Side-chain swaps in a nanobody designed against PqqD

The target is coenzyme PQQ synthesis protein D (PqqD) from Actinomycetes.

Target sequence: MDAHALATTYRVPSNIAWIDGADFGMREELYLTALPSGQTVLLEDTGRLIWLVAMEGGEVLERVAEVVGLPLAAIESDVTRFLAEVTTRGLLAGSLTLPRSD

Starting nanobody, numbered sequentially along the chain: QVQLVETGGGLVQAGGSLRLSCVASGGTSSIVAMGWFRQAPGKERDFVAGIYISFGRIYYQDSVKGRFTISRDNAKNTVYLQMNSLKPEDTAVYYCKADTRPVKDVDNDYGVWGRGTLVTVSS

Backbone model:
Amino acid sequence: MDAHALATTYRVPSNIAWIDGADFGMREELYLTALPSGQTVLLEDTGRLIWLVAMEGGEVLERVAEVVGLPLAAIESDVTRFLAEVTTRGLLAGSLTLPRSD
Amino acid sequence: QVQLVETGGGLVQAGGSLRLSCVASGGTSSIVAMGWFRQAPGKERDFVAGIYISFGRIYYQDSVKGRFTISRDNAKNTVYLQMNSLKPEDTAVYYCKADTRPVKDVDNDYGVWGRGTLVTVSS
């Protein structure tokens, strides 16, 4: 059974600091810094969008599809690939939850 | 490895048009975005236009909006830059770039660059 058949929820690990340039009237670029190493990554466009949606909780695929106005099938592989990379790098932490009954 | 080859540069008079092409080959399934940058003599390499593959979102530098159009042929892994109403200040070496990672380290650009194609716009 594919573990992705369960709903995955995400949170920002406590060691990750982040700044979104949009909050300061700057380019829509999200900078994430892992502490204590100080390693910093940049998320822009789709990566920024997916990360911001994921950290808010809920169903990431459905919410991203709604925001960009595309069918789930059109975005699923890229969202899944992105989420896999950021969780592997410790920029988000995922946990499995049972699917919602709604 | 992804490799990029640009074509279509040349000499054109102000007000003229050129169409640049960038053909990607090798591990192209890993490409998340493609775009064009340019570097004029004595200046830094500047963003011109880009397209994000899955979501189809397109971005332009303000100075080229309405004059340049980026497009992509998915079947051929080719990105085009149609440049209309060219001005002398558009003179530059135009580089194609492909981003192959969704997460970028700020101190290391993992993108792949073409060798560039020269565009000269005479007044």

All structures and outcomes here are computed, from assessments of predicted interfaces, and none is measured.

1. The first mutant is S54N, in the binder's CDR2, where serine hydrogen-bonds to and rests against the target's helical D78. It scores below the starting design, which remains the running best. The model cannot place it confidently. Asparagine can also donate hydrogen bonds, so its extra length may be the difficulty.

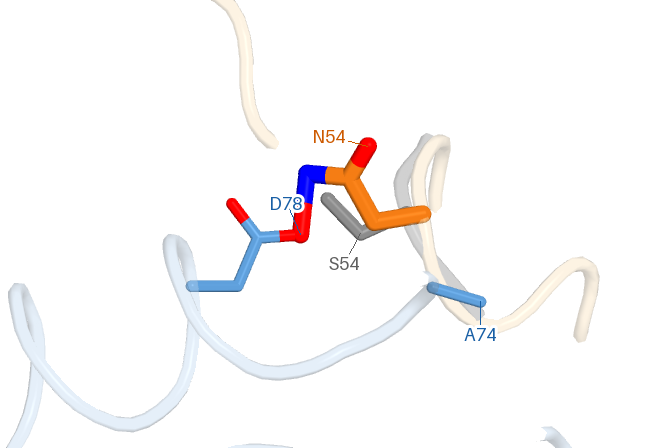
S54N beside target A74 and D78, with the old side chain gray, the new one orange and target residues blue. Only one of the repeated predictions is pictured each time, with dashes for its possible hydrogen bonds; the text follows the consensus of the predictions, so the two can differ.

2. S30D+K104N+D105N alters CDR1 and CDR3. The backbone of S30 bonds to target R81; K104 pairs backbones with target L42 and forms a salt bridge with E44; D105 bonds to target Q39 and bridges to R89. This mutant scores below the running best, without a reliable pose. Removing the salt-bridging charges is a plausible cause, though no swap can be singled out.

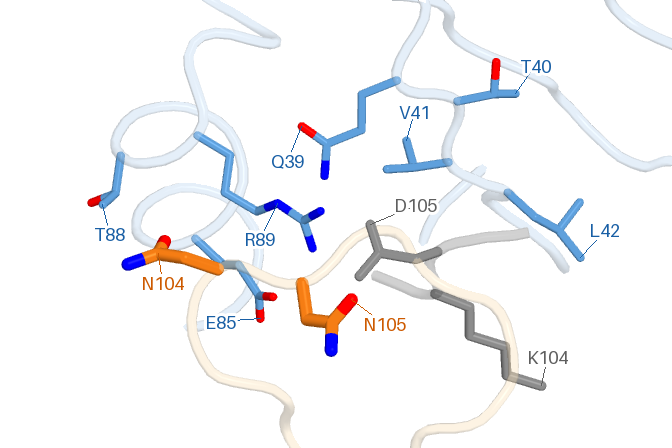
K104N and D105N laid onto the earlier pose, near target Q39, L42 and R89.

3. In Y52R+Y59H+D105N, the CDR2 tyrosines being replaced both lie against the target's loop residue D45, with Y59 also hydrogen-bonding to it, while D105 reaches target Q39 and R89. The combination scores below the running best, and its placement is uncertain. Lost aromatic packing or the neutralized aspartate could each be responsible.

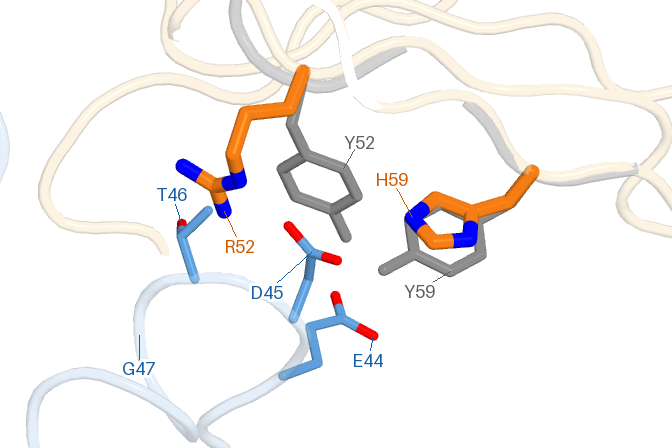
Y52R and Y59H on the earlier pose, beside target E44, D45 and T46.

4. V32Y enlarges a CDR1 valine that only grazes target R81. The mutant scores about level with the running best and is not kept. The tyrosine gains a hydrogen bond to target T46, which apparently brings little net benefit.

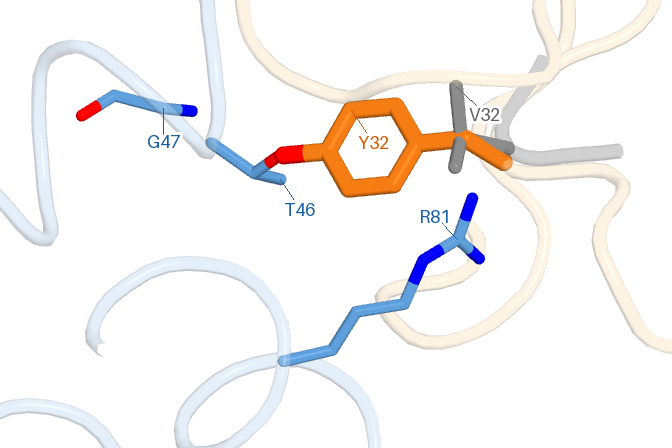
V32Y with target T46, G47 and R81.

5. R57F replaces a CDR2 arginine that lies along target D45 and forms a salt bridge with it. The result scores below the running best, and no dependable pose emerges. Phenylalanine offers a carboxylate neither a countercharge nor a hydrogen bond, which probably explains the drop.

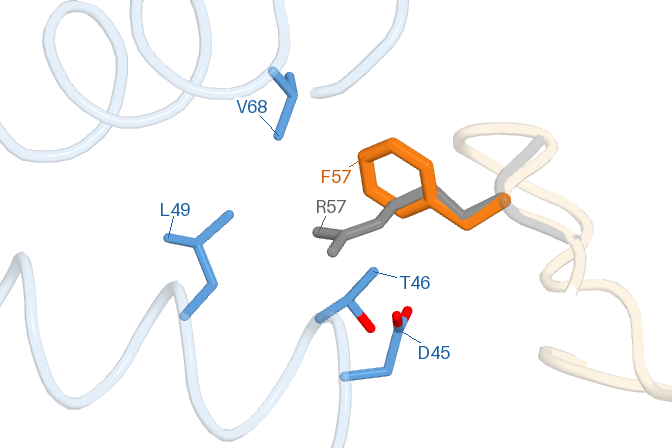
R57F on the earlier pose, near target D45, T46 and L49.

6. V106D changes a CDR3 valine that packs against target Y31, T40 and V41 and pairs its backbone with T40. It scores below the running best, with no trustworthy placement. Pressing a carboxylate against this partly nonpolar strand surface would likely cost hydration without replacing the packing.

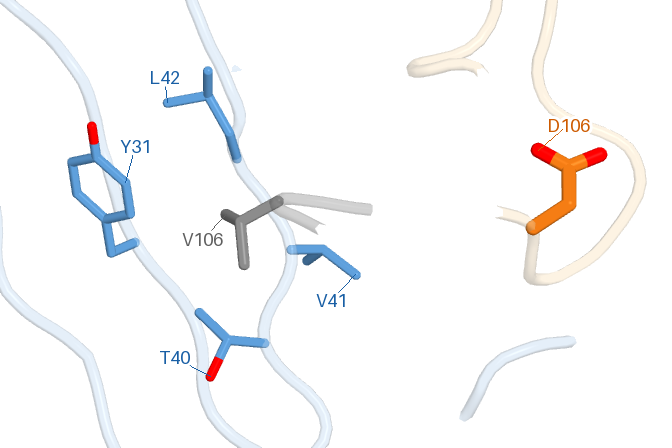
V106D overlaid on the earlier pose, with target Y31, T40 and V41.

7. Y52A removes the CDR2 ring that rests on target D45. Alanine here scores below the running best and leaves the pose unsettled. The ring probably fills space beside D45, and may also support its own loop.

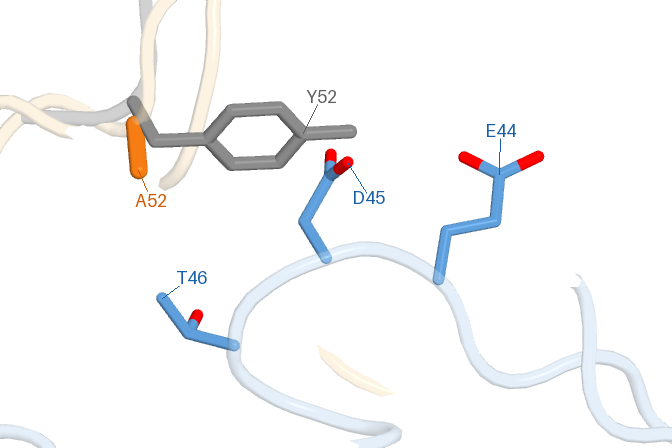
Y52A near target E44, D45 and T46.

8. F55V shrinks a CDR2 phenylalanine nestled among the target's helical T46, V64, V68 and I75. The mutant scores below the running best and cannot be positioned with confidence. Valine is still hydrophobic, but presumably too short to span this pocket.

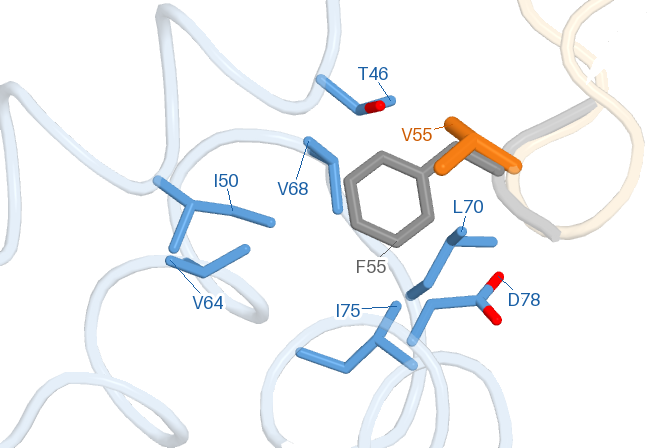
F55V on the earlier pose, among target T46, V64, V68 and I75.

9. F55N puts an amide in place of the same ring, amid target T46, V64, V68 and I75. It scores below the running best, also without a firm pose. Smaller and polar, asparagine seems poorly matched to these largely aliphatic walls.

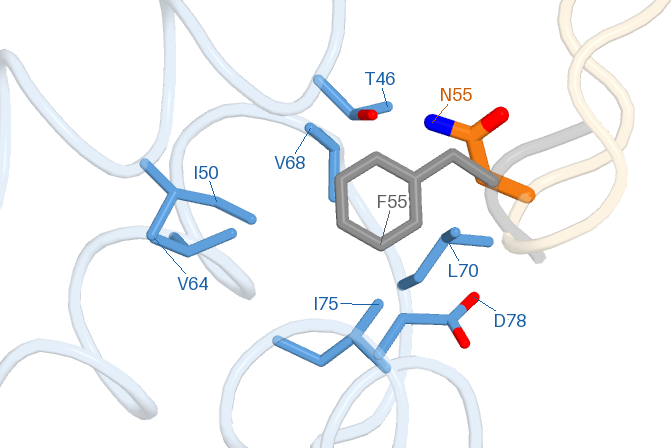
F55N laid onto the earlier pose, with target T46, V64, V68 and I75.

10. D105E lengthens the CDR3 aspartate that bonds to target Q39 and bridges to R89. The mutant scores below the running best, and its binding mode is unresolved. Since the charge is unchanged, reach or local loop geometry appears to matter in this design.

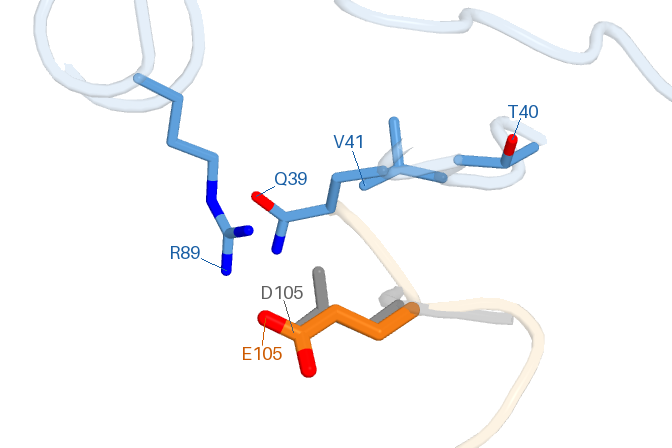
D105E beside target Q39, T40, V41 and R89.

11. P102W replaces a CDR3 proline that sits against the target's helical F82 and E85. This mutant scores far above the starting design and becomes the running best. The tryptophan packs against target T46, D78, R81 and F82, although binder V103 loses touch with F82 and binder V106 with V41. The broad indole likely fills a hollow between helices that proline only edges, outweighing those losses.

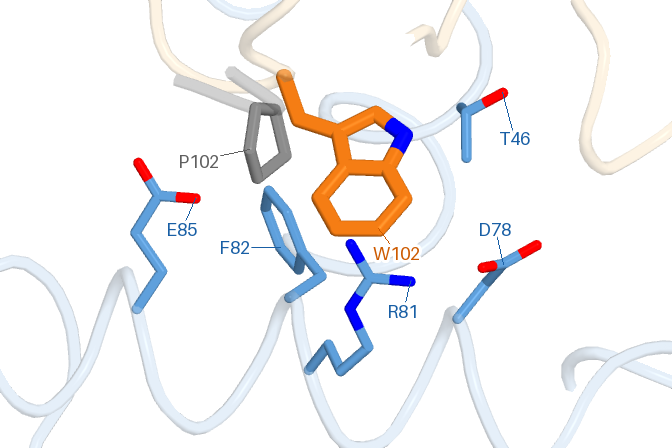
P102W among target T46, D78, R81, F82 and E85.

12. V32Y is now made alongside W102, where the valine has no consistent target contact. It scores below the running best. The tyrosine merely brushes target E44 and T46, while binder W102 loses its packing on T46 and R81. In this setting the added ring may disturb the tryptophan's seat.

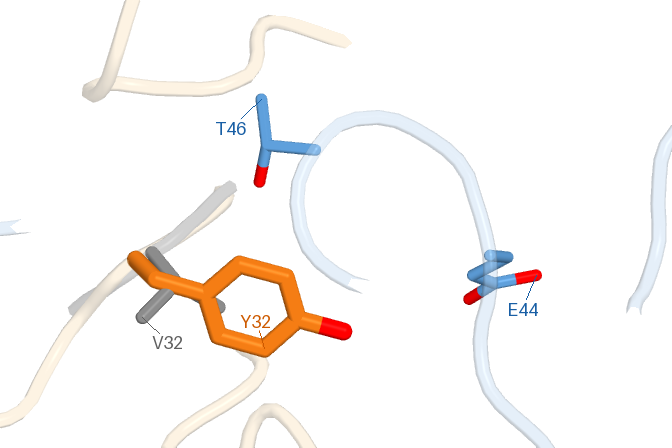
V32Y near target E44 and T46.

13. S54L+Y59H+D105S replaces the serine bonded to target D78, the tyrosine bonded to target D45 and the aspartate bridging to target R89. It scores far below the running best and yields no credible pose. Leucine cannot hydrogen-bond through its side chain and serine cannot form a salt bridge, but the swaps' contributions are inseparable.

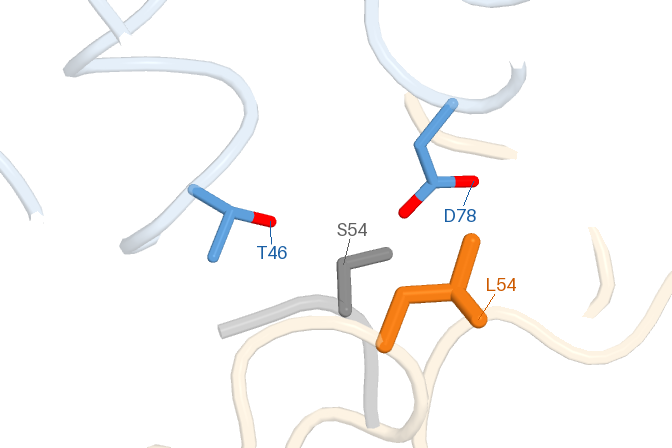
S54L with target T46 and D78.

14. V106D is made in the W102 design, where the valine still packs against target Y31 and T40 and pairs backbones with T40. The mutant scores far below the running best, with its position in doubt. As before, a charge at a packed site is the likely problem.

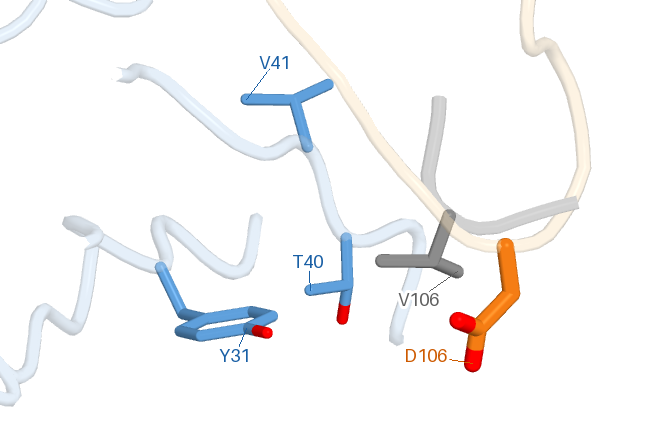
V106D on the earlier pose, beside target Y31, T40 and V41.

15. V32Y+Y59H+R101S touches every CDR. Neither V32 nor R101 holds a steady target contact, while Y59 packs against and bonds to target D45. The mutant scores above the running best and takes its place, with all its swaps carried forward. H59 preserves the tyrosine's interactions, S101 bonds to target E85, and Y32 just skims target T46 and D78.

The surroundings shift too. Binder W102 gains a hydrogen bond to T46, binder Y52 packs against T46, and the backbone of binder S30 regains its bond to R81. Y52 gives up a bond to target E44, binder S54 stops packing on D78, and binder D99 no longer sits near the like-charged E44. New hydrogen bonds and reduced repulsion may explain the gain, but no single swap can be credited.

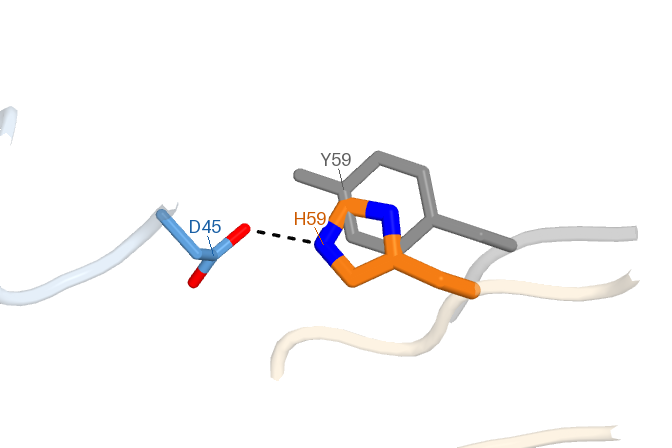
Y59H beside target D45.

16. V106D is tested in this new background, where the valine no longer makes steady contact with the target. It scores above the running best and is retained. The aspartate makes no steady contact either, so the contacts do not explain the gain. Leaving the packed site has probably removed the earlier penalty on charge, showing how a swap's effect can depend on the rest of the design.

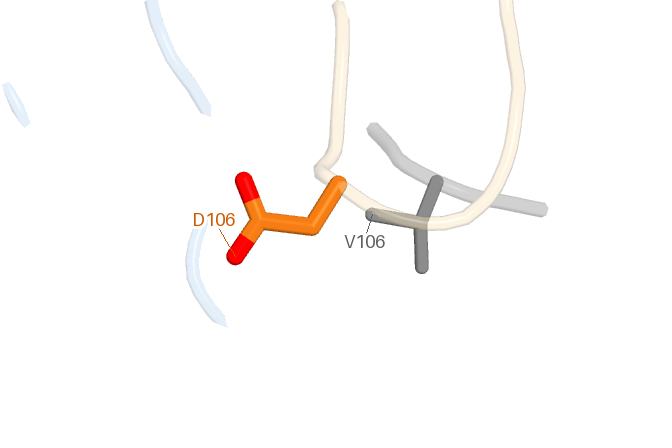
V106D, with no target residue close enough to be drawn.

17. W102N replaces the tryptophan, which now bonds to target T46, packs against G47, D78, R81, F82 and E85, and bonds through its backbone to E85. The mutant scores far below the running best. Asparagine keeps the T46 bond and touches G47 and F82, but loses the rest. Binder V103 loses its backbone bond to E85 and its packing on target L91; its new contact with L43 and a bond from binder Y110 to R89 do not compensate. The indole's broad surface thus appears to matter more than its hydrogen bond.

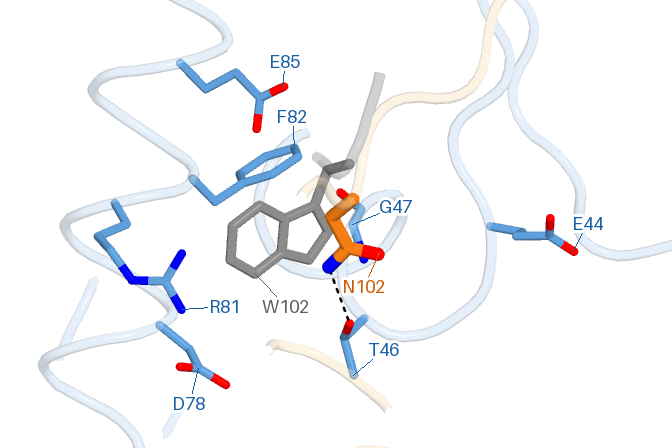
W102N among target T46, G47, D78, R81, F82 and E85.

18. Y110G removes a CDR3 tyrosine that makes only glancing contact with target R89. Scoring above the running best, this mutant succeeds it. Glycine has no steady target contact, so the interface offers no clear explanation; added flexibility might help the loop settle.

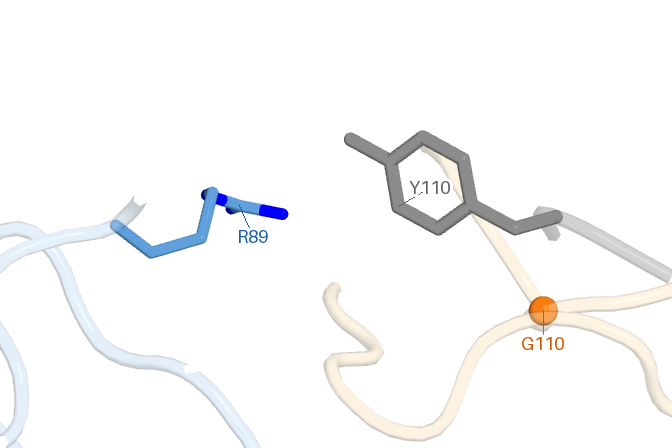
Y110G near target R89.

19. F55Y adds a hydroxyl to the CDR2 ring packed among target T46, I50, V64, V68 and I75. It scores below the running best and is set aside. The tyrosine loses I50 and V64 and touches L70 and D78 instead, while binder H59 stops packing on D45. The hydroxyl probably keeps the ring from seating as deeply in the nonpolar pocket.

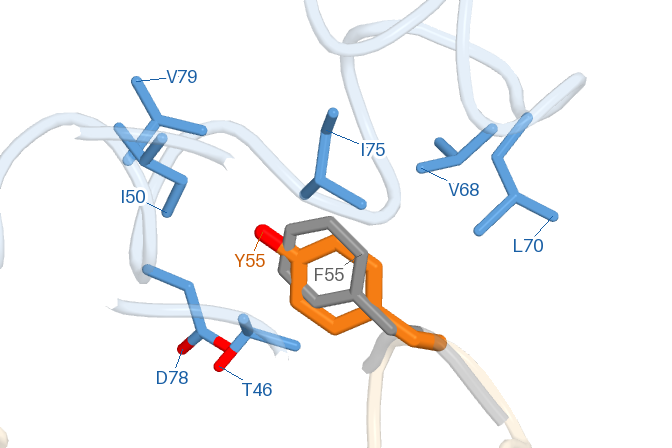
F55Y with target T46, I50, V68, L70, I75 and D78.

The overall best is mutant 18, which carries V32Y+Y59H+R101S+P102W+V106D+Y110G. It scores far above the start, and its interface is predicted with confidence.

Final sequence: QVQLVETGGGLVQAGGSLRLSCVASGGTSSIYAMGWFRQAPGKERDFVAGIYISFGRIHYQDSVKGRFTISRDNAKNTVYLQMNSLKPEDTAVYYCKADTSWVKDDDNDGGVWGRGTLVTVSS

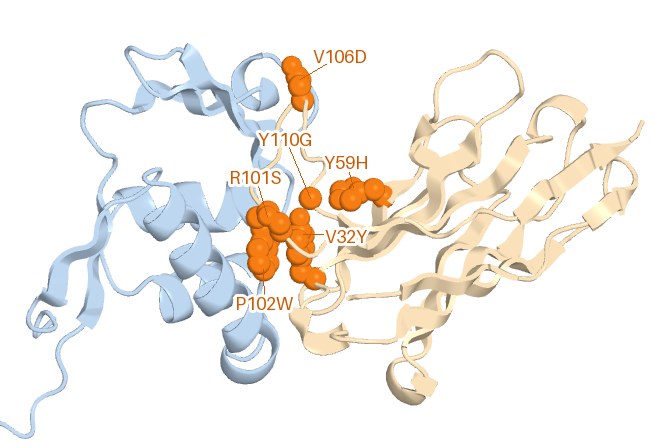
The final complex, with the target pale blue, the binder pale orange and side chains that differ from the start as orange spheres.

The predictions favor a binder with two aromatic anchors. Tryptophan at 102 covers the target surface around T46, G47, D78, R81, F82 and E85, outperforming proline and asparagine. Phenylalanine at 55 suits the pocket of target T46, I50, V64, V68 and I75, where smaller or more polar replacements all score lower.

Around these anchors, the modelled interface favors partners for the target's acidic residues: a small serine at 54 for D78, arginine at 57 for D45 and E28, and tyrosine at 52 with histidine or tyrosine at 59 against D45. In CDR3, S101 bonds to target E85, V103 packs against V41, E85, R89 and L91, and K104 pairs with the L42 backbone and the E44 charge, though these are not tested singly. Aspartate at 105, which finally rests on target V41, is favored over glutamate in the starting design.

The predictions argue against shrinking either anchor, enlarging 54, stripping the ring from 52 or the charge from 57, and placing an acid at 106 while that position packs against the target. Once clear of the target, 106 favors aspartate, and the peripheral position 110 favors glycine over tyrosine.